Researcher: The target is a small metal-binding protein from the Rhizobium/Agrobacterium group.

Target sequence: MGRKFIDCREFPSEMKCTIAMSADSTDELVDVAVQHAVSVHGRQDTPEFRTEIRKAIHDLEAPRSVA

Starting binder: NRARRRRARRILILYVRRIYKAMLAGAKRMTATVGYTTVTISREVDKKGRIYWEARIVQKEIGSDISIYSSDLRQLIQALINTLQ

The predicted pose of the binder on its target:
């Protein structure tokens, strides 16, 4: 119902990724987060990875803070 | 029309690169619209007074509304461009 949020800093990282993302739709947020990880972090778009991403999505009711 | 949408994405990415230069020069909010896609890039302040950037991508025809956030403008712009492809 409300906006969904995901933060790159919650994942094991070999780099200092400061990206967070939000969207109204979980499916849309998974798509864009996976695209980011493929492009920036060298991950593969697999069902297993998409499940991992989906588990990291939070519901958000208020304005987001990246810091 | 797929060809028209691909062209619109290319043009939008060019505008995003121009917006990046403007924000490096001190602009706090810039908007570009090509076709049915609107991108707004803004400098924001969090509850603790720290500066971060937001890129909001709205595609009205499909009801899409995505935001990307970062404390690093360069990472934000690159992530935005990758999303727009």
């Amino acid at each position: 119902m409300g906006r969904k949020f995901i933060d790159c800093r919650e994942f094991p990282s070999e780099m200092k990724c400061t990206i967070a993302m939000s969207a109204d739709s979980t499916d849309e947020l998974v798509d864009v987060a996976v695209q980011h990880a493929v492009s920036v972090h060298g991950r593969q778009d697999t069902p297993e990875f998409r499940t991992e991403i989906r588990k990291a999505i939070h519901d958000l009711e208020a304005p987001r803070s990246v810091a | 029309n797929r060809a028209r949408r691909r062209r619109a994405r290319r043009i939008l990415i060019l505008y995003v690169r121009r917006i990046y230069k403007a924000m490096l020069a001190g602009a706090k909010r810039m908007t570009a619209t090509v076709g049915y896609t609107t991108v707004t890039i803004s400098r924001e302040v969090d509850k603790k007074g720290r500066i971060y950037w937001e890129a909001r991508i709205v595609q009205k025809e499909i009801g899409s509304d995505i935001s990307i956030y970062s404390s690093d403008l360069r990472q934000l712009i690159q992530a935005l461009i990758n999303t727009l492809q």

Modeller: Every structure and outcome here is a computed prediction, unconfirmed by experiment.

Researcher: Claim: replacing D46E and R50M in the binder improves binding. Agree or disagree?

Modeller: Disagree; predicted binding is about equal. Position 46, on the second strand, has no steady target contact with either acid. On the third strand, R50 rests against target A67 and methionine does not, so that contact seems dispensable. The starting design remains the parent.

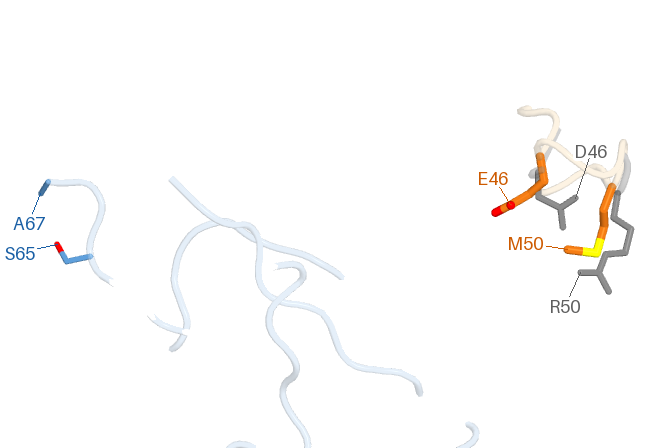
R50M and D46E with target S65 and A67, showing old side chains in gray, new ones in orange and target residues in blue. Each close-up shows one of several predicted models, with close polar atoms joined by dashes; some don't hold up in repeat predictions, and the text doesn't count them.

Researcher: Is a design with I68M and D72E expected to keep, gain or lose binding?

Modeller: Likely to keep it. On the fourth strand, position 68 trades target I19 for M21, one hydrophobic partner for another. In the following loop, the longer E72 packs against target T18, which aspartate only grazes. Neither replacement is retained.

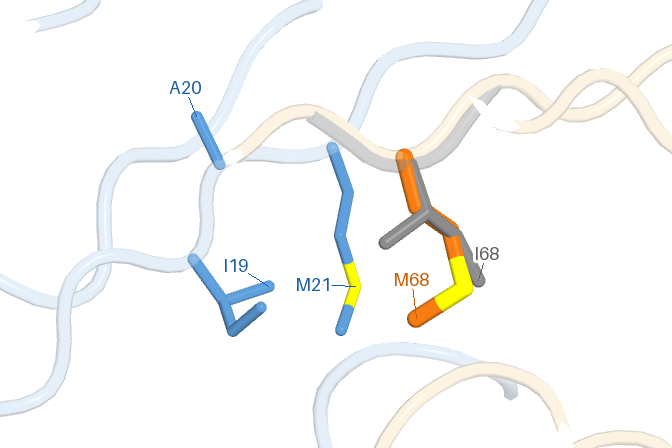
I68M with target I19, A20 and M21.

Researcher: Is D72Y bad news for binding?

Modeller: No, the prediction is neutral. The ring lies against target T18, while a few contacts elsewhere disappear, including binder Y52 with target V66. More bulk at 72 seems to offer little, and the parent stands.

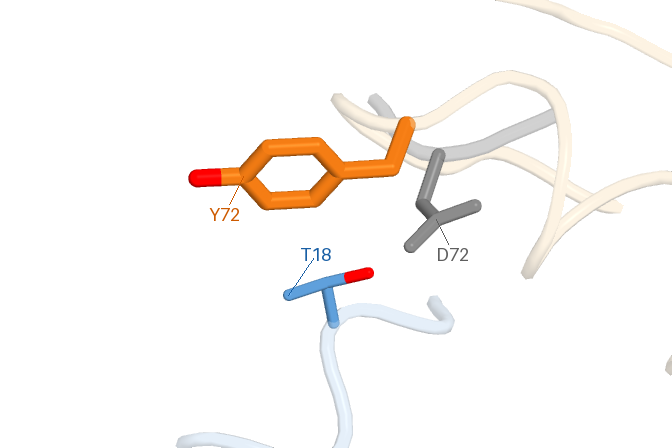
D72Y with target T18.

Researcher: Do Q75E and T83I together weaken or strengthen the association?

Modeller: Neither, as modelled. Both sit on the second helix. E75 preserves glutamine's hydrogen bonds to target T18, loses the one to K16's backbone and adds packing against I19. I83 meets target V32 as threonine does, and gains a backbone hydrogen bond to Q35. The parent is unchanged.

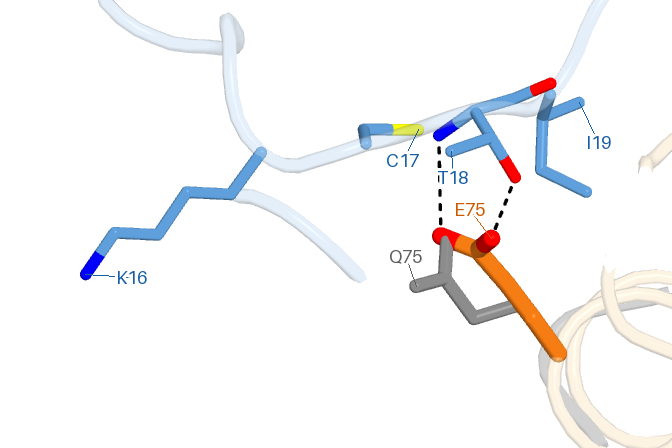
Q75E with target K16, C17, T18 and I19.

Researcher: Claim: D46E with N82H binds better than the parent. Agree?

Modeller: Disagree; the two are predicted to be about level. E46 again finds no steady partner. Near the end of the second helix, H82 keeps the backbone hydrogen bond to target Q35 and adds contact with S39, without evident benefit. Neither carries forward.

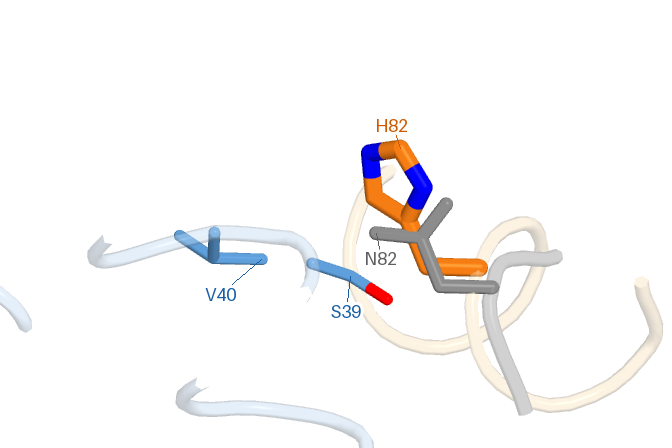
N82H with target S39 and V40.

Researcher: What is expected of T38S with Q75P: binding kept, gained or lost?

Modeller: Likely gained, and this design becomes the parent. Position 38, on the second strand, has no steady target contact before or after. Proline gives up glutamine's hydrogen bonds to target K16 and T18, and only brushes T18 and I19. The contacts don't explain the gain. Proline's rigidity might suit this early part of the helix, but neither replacement appears alone.

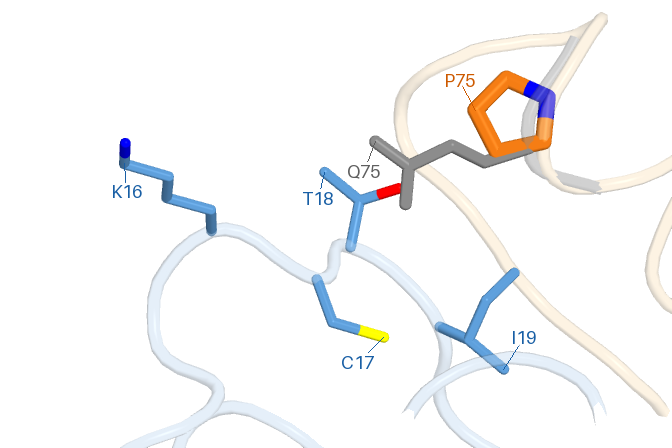
Q75P with target K16, C17, T18 and I19.

Researcher: Does L76I spell trouble?

Modeller: Yes, predicted binding suffers, so leucine stays. Both side chains only skim target I19, but binder A79 loses its packing against that residue. Isoleucine branches closer to the backbone and may disturb how the second helix sits.

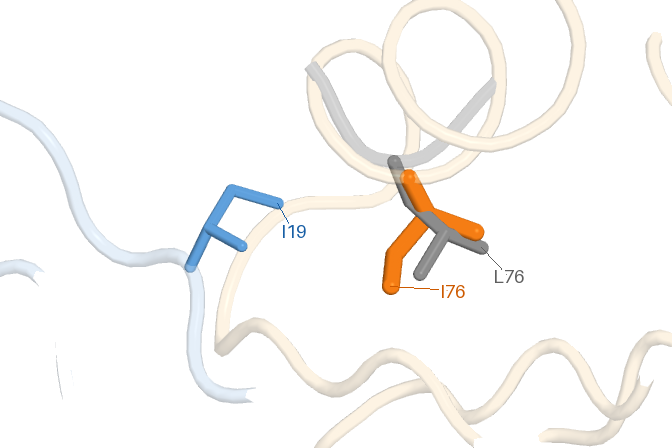
L76I with target I19.

Researcher: Do R50Q and I66K strengthen or weaken the association?

Modeller: They weaken it greatly in the prediction and are dropped. Q50 loses arginine's faint touch on target S65. On the fourth strand, I66 packs against target E28 and V32, whereas lysine lies against A23 and E28, leaving V32. Binder A79 also parts from target I19. Since R50M was tolerated, I suspect the charge placed at a hydrophobic contact.

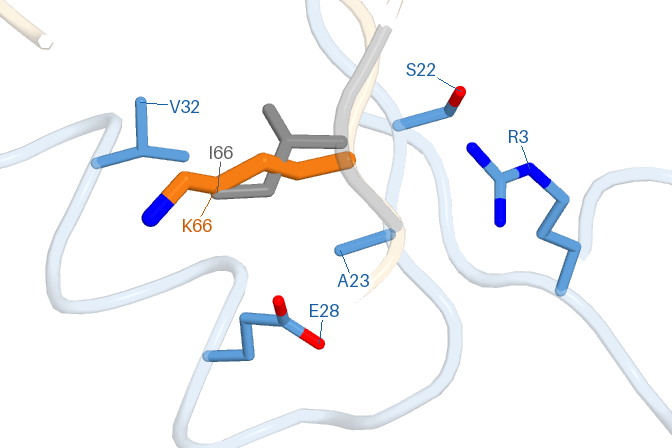
I66K with target R3, S22, A23, E28 and V32.

Researcher: Claim: Y52W makes a better binder. Agree or disagree?

Modeller: Disagree; computed binding hardly changes. Tyrosine, on the third strand, packs against target V66, while the larger tryptophan makes no steady contact. That contact appears to matter little, and the parent keeps Y52.

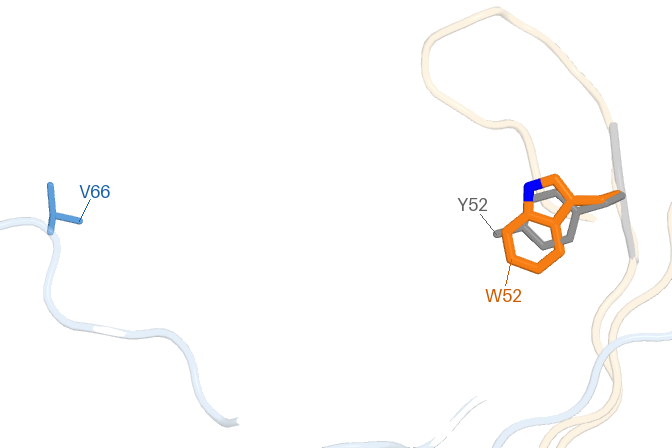
Y52W with target V66.

Researcher: Should D46N with S67T keep, gain or lose binding?

Modeller: A gain is predicted, making this the new parent. N46 removes a negative charge and loses a slight touch on target V66. T67 retains serine's hydrogen bond to target R3 and its backbone pairing with S22, while binder D65 loses its salt bridge to R3. No new contact explains the gain. Threonine favors strands and may steady the pairing, though either replacement could be responsible.

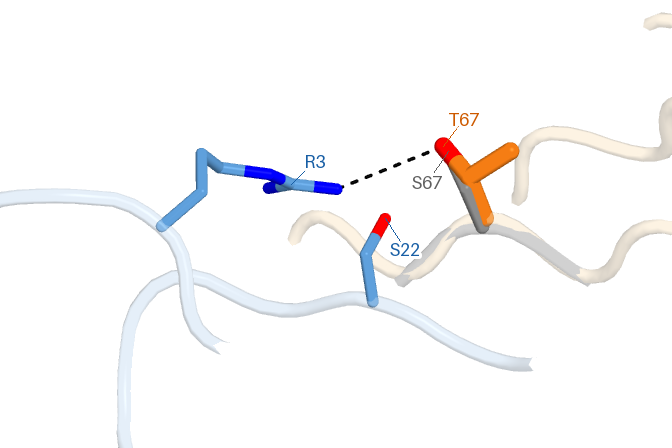
S67T with target R3 and S22.

Researcher: Are I66T and P75L bad news?

Modeller: Yes, predicted binding falls sharply, and both are discarded. T66 still touches target V32 and now hydrogen-bonds to E28 in place of packing against it. L75, like proline, only grazes target T18 and I19. Less hydrophobic surface at 66, the loss of proline, or both could be the cause.

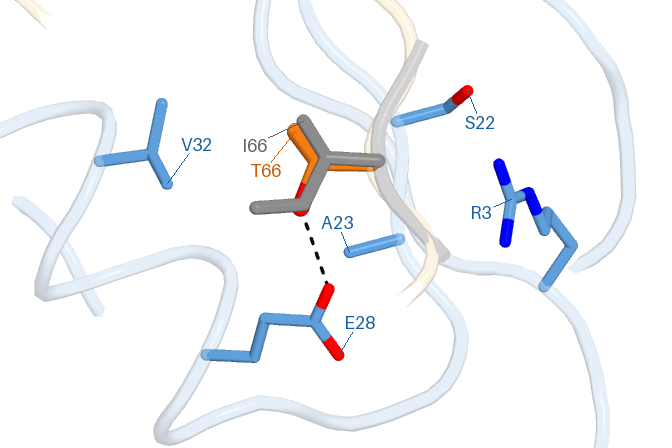
I66T with target R3, S22, A23, E28 and V32.

Researcher: Does S70Q with L76D weaken or strengthen the association?

Modeller: It greatly weakens the modelled association, so the parent stands. At the end of the fourth strand, Q70 swaps serine's hydrogen bond to target T18 for packing against I19. D76 still only skims I19, but binder I68 and A79 both lose that partner, and N82 loses its bond to target Q35. A charge replacing leucine may unsettle the helix, although Q70 could contribute.

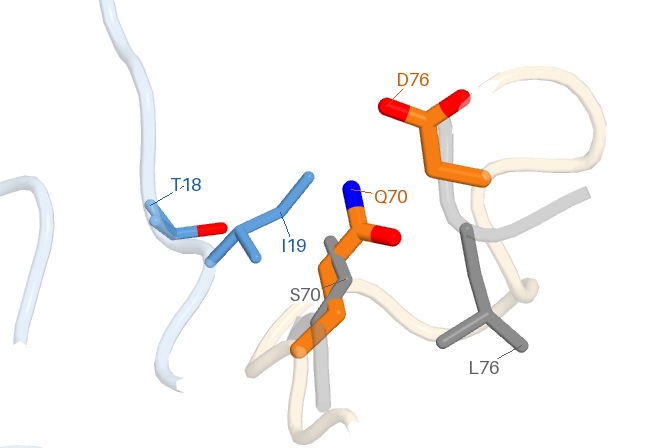
S70Q and L76D with target T18 and I19.

Researcher: Claim: I68M with L76N beats the parent. Agree?

Modeller: Disagree; it is predicted to bind far worse and is set aside. M68 again moves from target I19 to M21, and N76 remains at the fringe of I19. Binder A79 loses I19, and T67 loses its bond to target R3. I68M was tolerated in an earlier pair, so suspicion falls on 76, where leucine may support the binder's own packing.

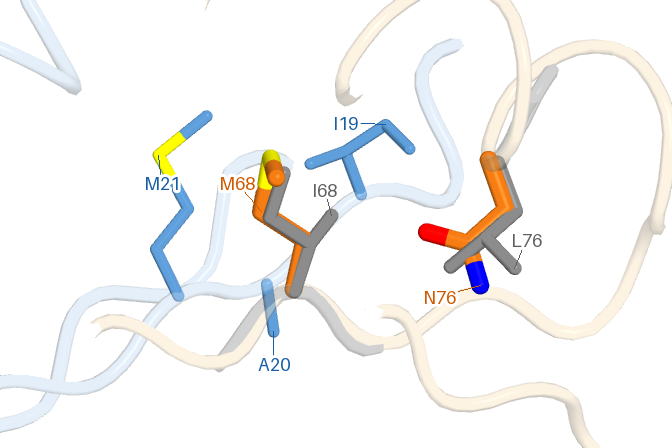
I68M and L76N with target I19, A20 and M21.

Researcher: Is I66Y likely to keep, gain or lose binding?

Modeller: Likely to lose a great deal, so isoleucine stays. Tyrosine reaches the same target residues, E28 and V32, but the neighbors shift: binder T67 loses its bond to target R3, and D65 gains a backbone bond to E28. The bulky ring may fit poorly here despite having the same partners.

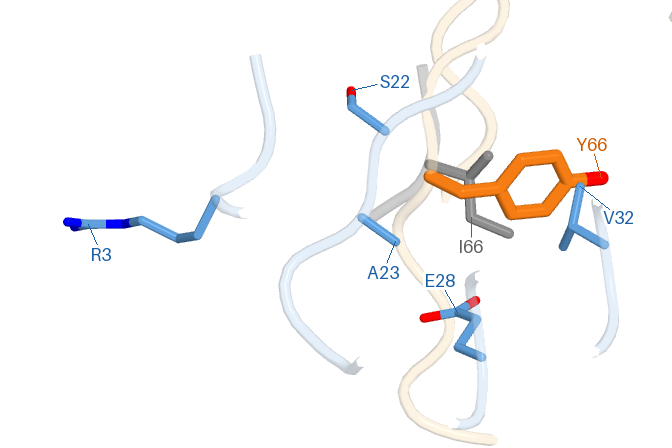
I66Y with target R3, S22, A23, E28 and V32.

Researcher: Do I66S and D72N hurt binding?

Modeller: Yes, severely in the prediction, and neither is kept. The parent's I66 packs against target E28 and V32, and D72 grazes T18. This design has no reliable placement on the target, so its contacts can't be read. Position 72 tolerated other replacements, which points to the small, polar serine.

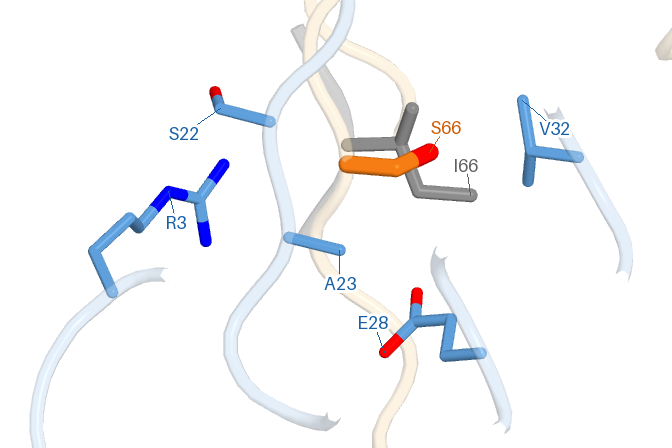
I66S with target R3, S22, A23, E28 and V32.

Researcher: Does S71D weaken or strengthen the association?

Modeller: It strengthens the predicted association and is kept. Serine, in the loop after the fourth strand, scarcely reaches target T18. Aspartate packs against T18, makes a backbone hydrogen bond with it and forms a salt bridge with target R9. Pairing these opposite charges plausibly drives the gain. Binder A79 loses target I19 here too, so that loss alone probably doesn't explain the earlier declines.

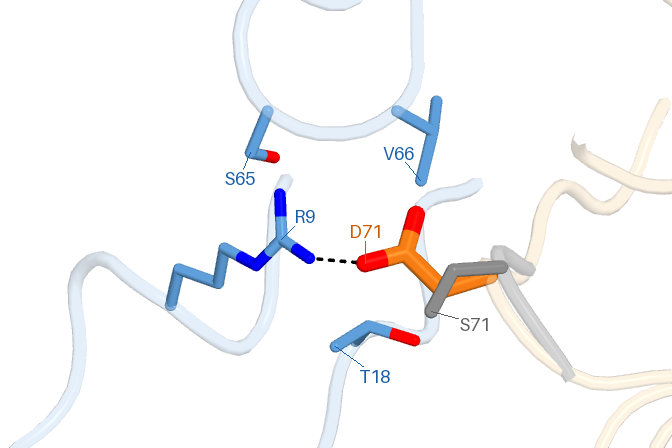
S71D with target R9, T18, S65 and V66.

Researcher: Which design is best overall?

Modeller: This last one, carrying T38S, D46N, S67T, S71D and Q75P. It is predicted to bind far better than the start, with a confidently modelled interface.

Final binder: NRARRRRARRILILYVRRIYKAMLAGAKRMTATVGYTSVTISREVNKKGRIYWEARIVQKEIGSDITIYSDDLRPLIQALINTLQ

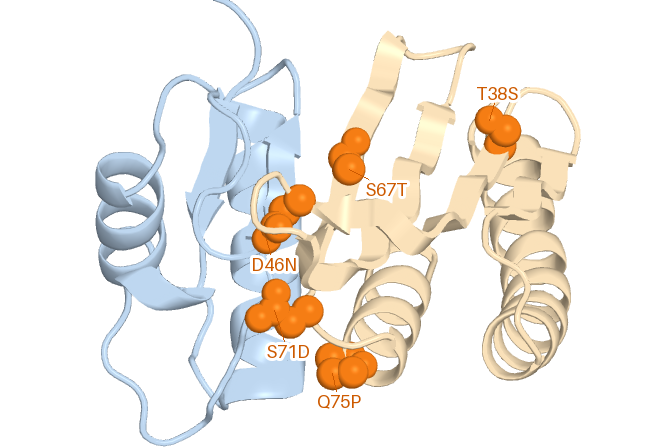
The final complex, with the target pale blue, the binder pale orange and side chains that differ from the start as orange spheres.

Researcher: What does this target want from a binder?

Modeller: The predictions favor a strand running alongside the target's own. Binder T67 and Y69 pair their backbones with target S22 and A20, and Y69's ring packs against A20 through S22, P63 and V66, although Y69 is never varied. Hydrophobic I68 meets target I19, with methionine apparently tolerated.

Position 66 favors isoleucine, a compact hydrophobic side chain beside target E28. Every design with a charged, small polar or aromatic residue there fares far worse, though only tyrosine appears alone. Leucine is likewise preferred at 76 despite its slight target contact, so avoid isoleucine and polar residues there.

The clearest predicted gain comes from an acid at 71, facing target R9. P75 with S38, and T67 with N46, are favored as pairs. Larger side chains at 52, 72 and 82 bring no predicted benefit.